# Interface lessons from a minibinder against an EndoU nuclease

The target is a bacterial EndoU nuclease domain-containing protein from *Flavobacterium sediminis*.

Target sequence: MGLEKHLDELVEIINKRKNSFLKYSSKFDENFINHLSGDVEIIKPKLSDIWINSKEWLYRGLQGQGGHWLNESLIVRDIIYPSGISKVKDIPPDIPFRARIGVKSLKGKLFPKNEISSMFPRNWSKERIMEEVAFVYENAQKDASLTKRMATNSNFGKIEGECTNGFKILIEIDINGNIMNAYPKL

Starting binder: MREVTPEQRAAIEAILAAADPDGNYRLNREQLELFLELQDQFEERFGFTEEEFNEAFAEVLMEQ

All structures and binding outcomes here are computed predictions, not measurements.

## Round 1

We evaluate N28E+F35W+D40N: predicted binding is weaker than for the parent, the best design so far. In the binder's loop, Glu28 hydrogen-bonds to target Asn31 and Asn34, which Asn28 only brushes. In helix 2, Trp35 keeps target Leu62 and adds Ile42, but neutral Asn40 loses the salt bridge to target Lys107. Binder Phe57 and Leu61 also shed contacts, so the losses may outweigh the gains.

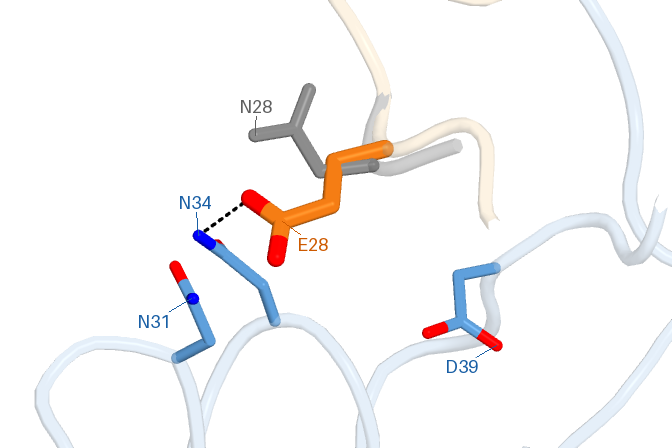
N28E near target Asn31, Asn34 and Asp39, with the old side chain gray, the new one orange and target residues blue. Throughout, dashed lines are the polar contacts of just the one model drawn; a bond that most other predictions lack is treated as absent in the text.

## Round 2

For N28Q+Q39Y+F57E, the predicted effect is strongly unfavorable. Loop residue Gln28 gains a hydrogen bond to target Asp39, while Tyr39 in helix 2 makes no lasting contact. In helix 3, Glu57 loses the phenylalanine's packing against target Arg60, Gly61 and Leu62. A charge may suit that patch poorly, though its effect is not isolated.

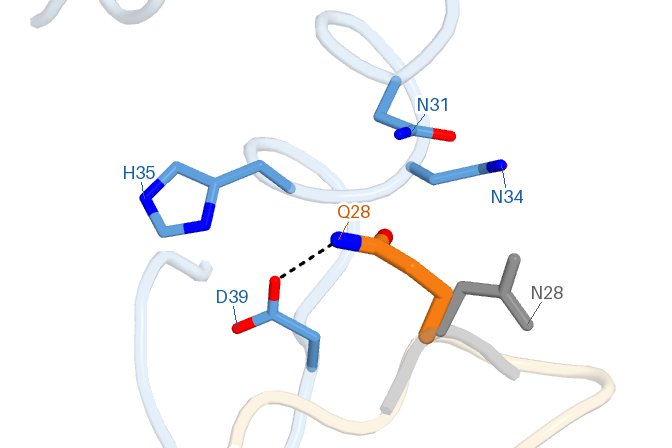
N28Q near target Asn31, Asn34, His35 and Asp39.

## Round 3

Consider R29Y+E33Y: predicted affinity is lowered. Both helix 2 tyrosines rest against target Leu106, but the original hydrogen bonds to the backbone of target Lys104 and Leu106 disappear. Extra packing seems a poor exchange for these polar contacts.

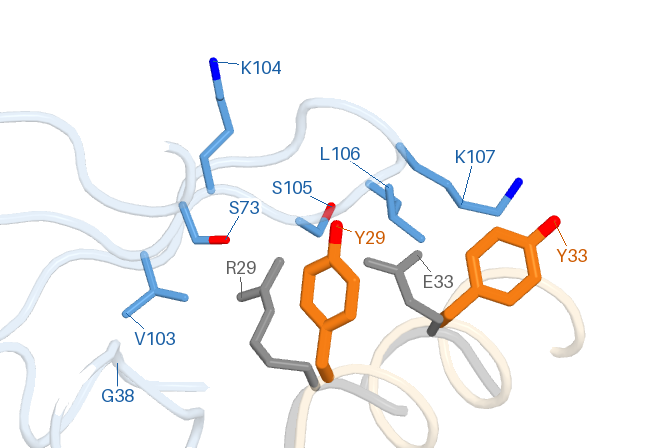
R29Y+E33Y beside the target stretch from Val103 to Lys107.

## Round 4

The outcome of N54D is no real change in predicted binding. In helix 3, Asn54 lies against target Arg60, whereas Asp54 only grazes target Tyr59 and forms no salt bridge. The asparagine's contact appears dispensable, and the parent stays.

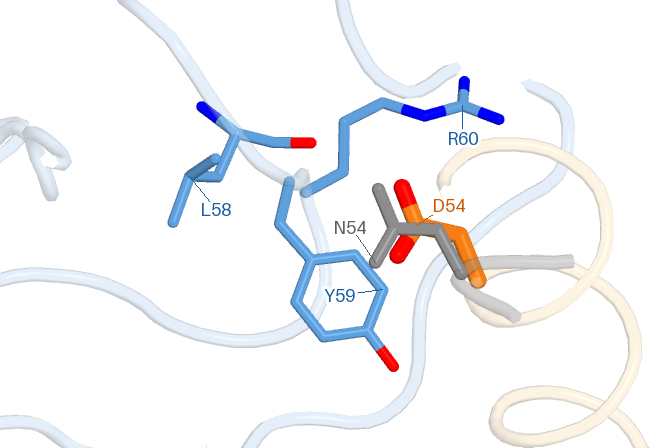
N54D near target Leu58, Tyr59 and Arg60.

## Round 5

We evaluate E33D: this binder is predicted to bind more strongly, and it becomes the parent. Like glutamate, Asp33 touches target Leu106 and hydrogen-bonds to its backbone. Binder Leu32 gains contact with target Ser105, while binder Phe57 leaves target Leu62. Making the same bond with a side chain one carbon shorter may seat helix 2 more snugly.

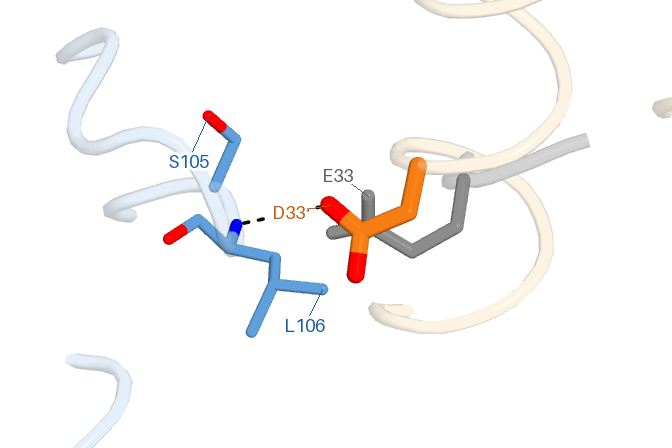
E33D beside target Ser105 and Leu106.

## Round 6

For L32E+L61F+M62Q, the computed effect is strongly unfavorable, and the binder cannot be placed reliably. In the parent, Leu32 of helix 2 sits against target Val40, Ser105 and Phe111, while Leu61 and Met62 of helix 3 cover target Pro45. Burying a charge at position 32 is a plausible cause, but the other replacements may contribute.

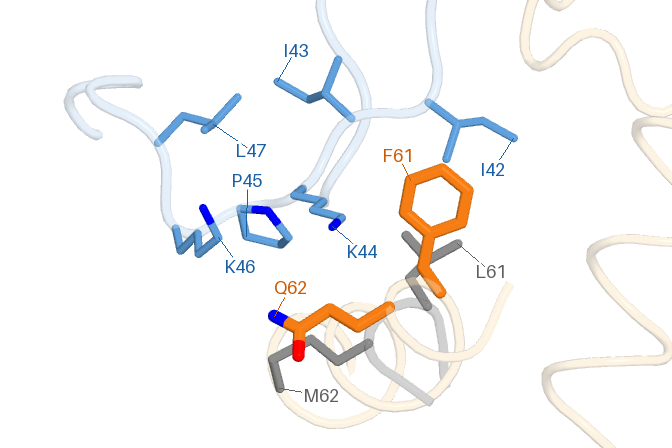
L61F+M62Q beside the target stretch from Ile42 to Leu47.

## Round 7

Consider L61W: modelled affinity falls. Binder Leu61 contacts target Ile42 and Pro45. Tryptophan keeps both, adds target Ile43 and Lys44, and hydrogen-bonds to the Ile43 backbone. These contacts do not explain the decline, a reminder that touching more of the target need not help.

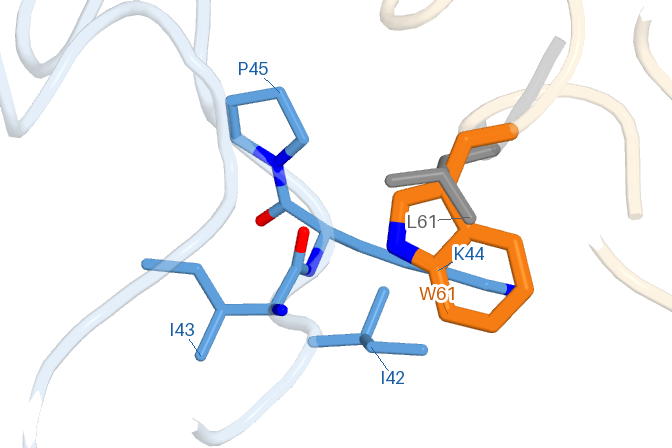
L61W beside target Ile42, Ile43, Lys44 and Pro45.

## Round 8

The outcome of L16R+E37Y is a predicted loss of binding. Position 16 in helix 1 only skims target Ile42 with either side chain. In helix 2, Tyr37 forfeits the glutamate's salt bridge to target Lys107, and binder Arg29 loses its bond to the target backbone. Losing that charge pair is one likely contributor.

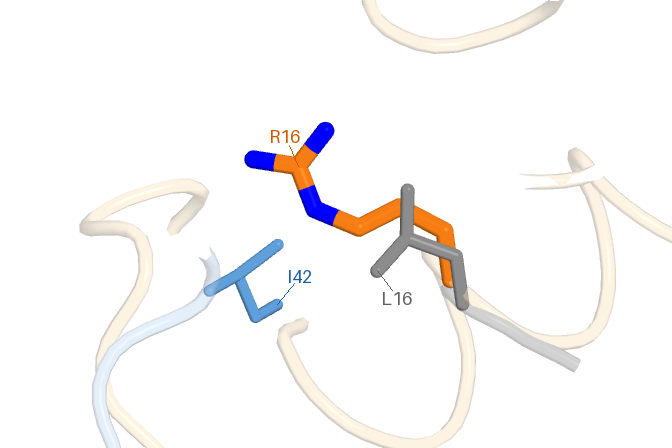
L16R near target Ile42.

## Round 9

We evaluate N54R+E55Q+M62L: predicted binding is stronger, and all three helix 3 replacements carry forward. Asn54 and Glu55 have no stable target contact in this parent. Arg54 hydrogen-bonds to the backbone of target Leu58, despite lying near the positive target Lys109, while Gln55 only brushes Leu58. Binder Leu62 keeps the methionine's contact with target Pro45 and adds Lys46 and Leu47. The new bond and broader packing may both help.

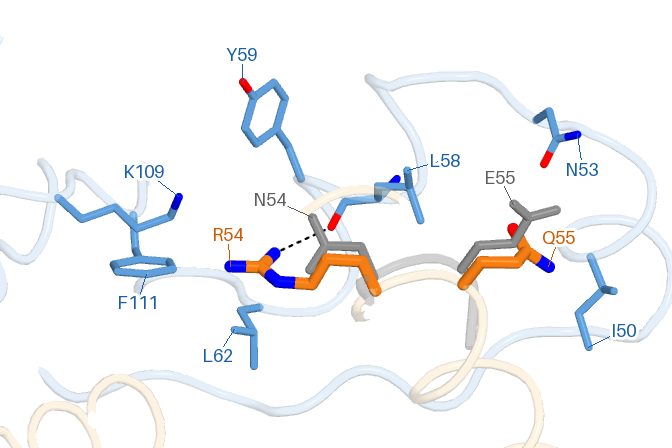
N54R+E55Q with target residues including Leu58, Tyr59 and Lys109.

## Round 10

For Y25I, the predicted effect is strongly unfavorable, leaving no trustworthy model of the complex. Binder Tyr25 lies against target Ile42, and their backbones share a hydrogen bond. Isoleucine has the same backbone groups, so the cause may be the missing ring, or branching near the backbone that distorts the loop.

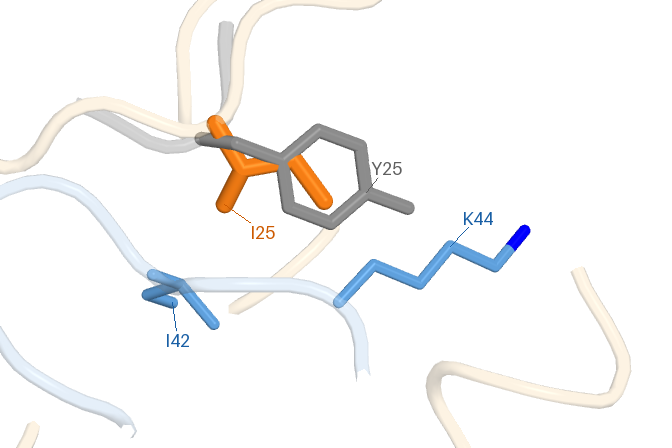
Y25I near target Ile42 and Lys44.

## Round 11

Consider R26L+L27H+D33M: predicted affinity drops sharply, and the binder's position becomes uncertain. The parent's Arg26 forms salt bridges with target Asp39 and Glu41, its Leu27 meets target Ile42, and its Asp33 bonds to the backbone of target Leu106. The replacements remove both charges and make a nonpolar position polar, so any could be responsible.

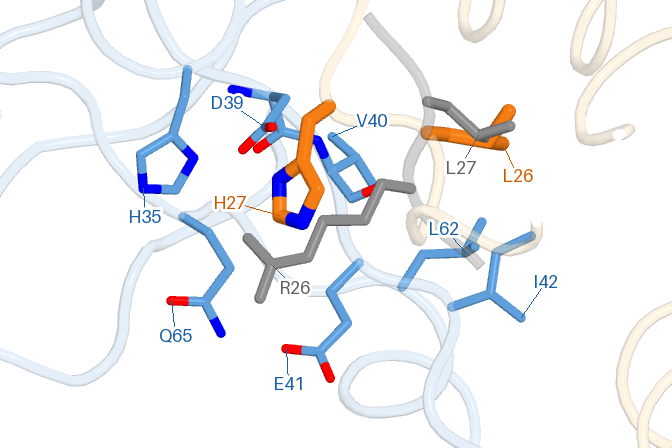
R26L+L27H overlaid on the parent's pose, near target His35, Asp39, Val40, Glu41 and Ile42.

## Round 12

The outcome of R29Y+E37A+R54D is a loss of computed binding. Binder Tyr29 trades the arginine's hydrogen bond to target Ser73 for one to the backbone of target Leu106. Binder Ala37 cannot pair with target Lys107, and binder Asp54 loses the bond to target Leu58. As in round 8, a decline accompanies removal of Glu37, though neither round isolates it.

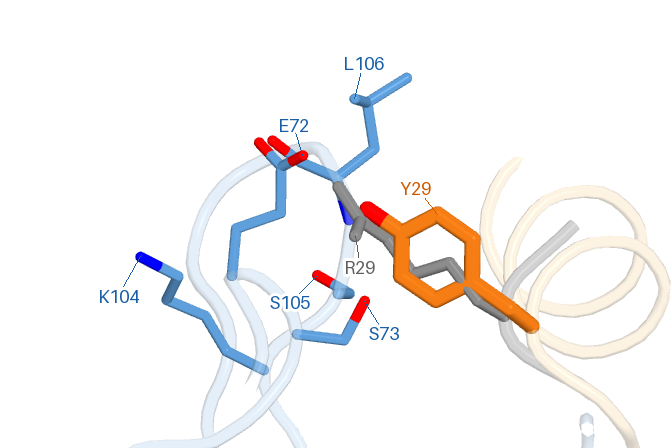
R29Y near target Glu72, Ser73, Lys104, Ser105 and Leu106.

## Round 13

We evaluate L27K: this binder is expected to bind far more weakly, and no dependable arrangement emerges. Binder Leu27 pairs its backbone with target Val40 and rests its side chain on target Ile42. A charge probably fits this hydrophobic spot badly, which agrees with the histidine result in round 11.

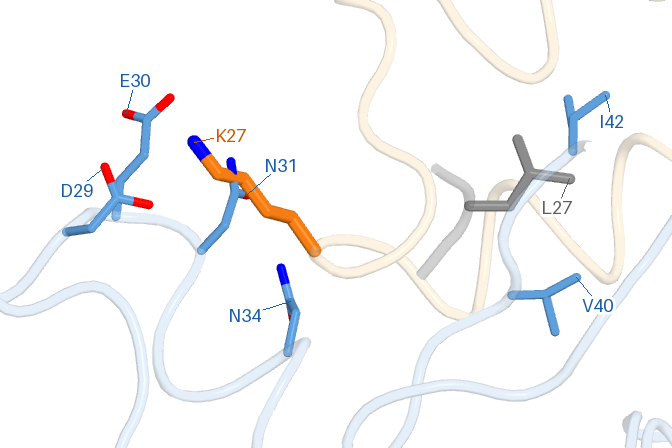
L27K overlaid on the parent's pose, with target residues including Asn34, Val40 and Ile42.

## Round 14

For D20E+R26H+Q55M, the modelled effect is strongly unfavorable. In the binder's loop, Glu20 loses a faint contact with target Ile42. Binder His26 touches target Glu41 but lacks the arginine's salt bridges and its hydrogen bond to target His35. Binder Met55 reaches target Ser54, while binder Glu37 loses its salt bridge. Histidine, shorter and mostly neutral, is probably a poor partner for the acidic patch.

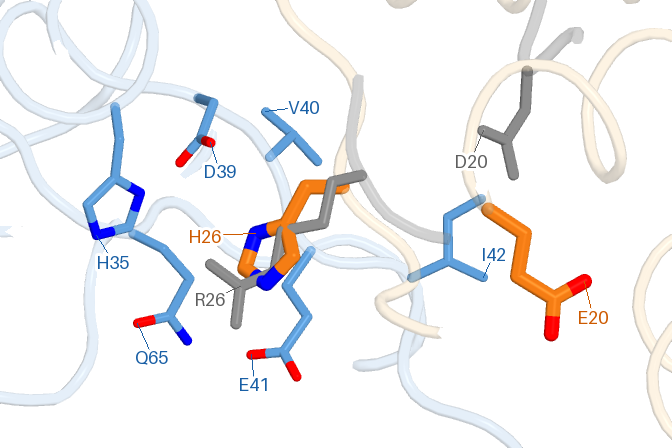
D20E+R26H with target residues including His35, Asp39, Glu41 and Ile42.

## Round 15

Consider L32Y+R54E: predicted affinity is lowered. Binder Tyr32 keeps the leucine's contacts, adds target Val103 and bonds to the backbone of target Lys104. Binder Glu54 loses the bond to target Leu58 and makes only glancing contacts. Either the lost arginine or a poorer fit of the bulky tyrosine could be responsible.

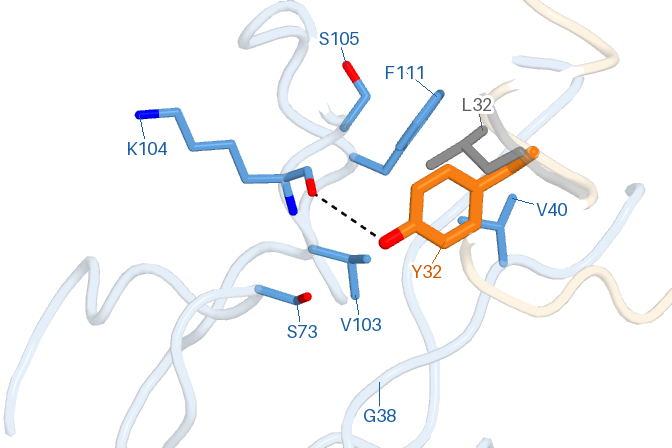
L32Y with target residues including Val40, Val103, Lys104, Ser105 and Phe111.

## Round 16

The outcome of F57L+E59Q is a predicted gain in binding, and both replacements are kept. In helix 3, the parent's Phe57 touches target Ile42, whereas Leu57 meets target Tyr59, as binder Ala58 now does. Binder position 59 has no lasting contact before or after. Binder Arg54 switches its hydrogen bond to the backbone of target Tyr59, and binder Leu61 leaves target Ile42. The helix may settle better against Tyr59, though neither replacement is tested alone.

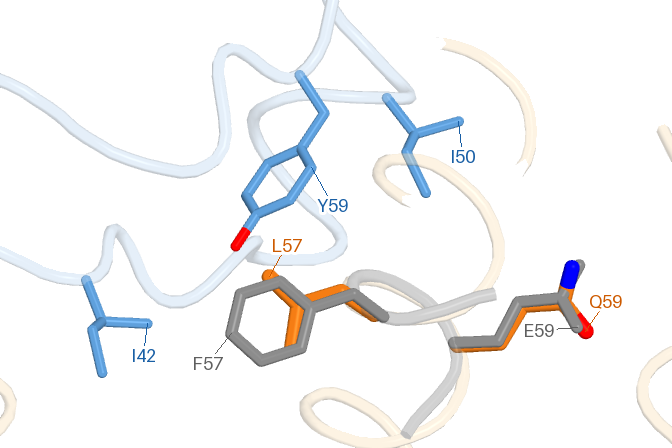
F57L+E59Q with target Ile42, Ile50 and Tyr59.

## What this target wants

The best design carries E33D+N54R+E55Q+F57L+E59Q+M62L. It is predicted to bind far better than the starting binder, with a confidently modelled interface.

Final binder: MREVTPEQRAAIEAILAAADPDGNYRLNREQLDLFLELQDQFEERFGFTEEEFRQALAQVLLEQ

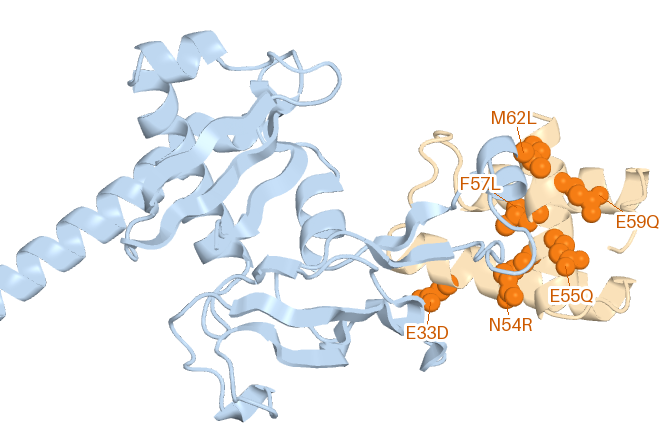
The final complex, with the target pale blue, the binder pale orange and side chains that differ from the start as orange spheres.

The predictions favor a binder loop that pairs its backbone with target Val40 and Ile42. It works best with aromatic Tyr25 and nonpolar Leu27 against Ile42, and positive Arg26 facing target Asp39 and Glu41.

In helix 2, they favor hydrophobic Leu32, Phe35 and Leu36 over target Val40, Leu62 and Phe111. Short, acidic Asp33 suits the backbone of target Leu106, and binder Glu37 and Asp40 complement target Lys107.

In helix 3, the favored design sets Arg54, Leu57 and Ala58 against target Tyr59, binder Leu61 and Leu62 against target Pro45, and binder Glu50 against target Lys109.

Single replacements argue against isoleucine at binder position 25, lysine at 27 and tryptophan at 61. Combined replacements suggest, less firmly, avoiding charge at 32 or 57 and preserving the salt bridges. Across these predictions, extra bulk is no substitute for matching the local chemistry.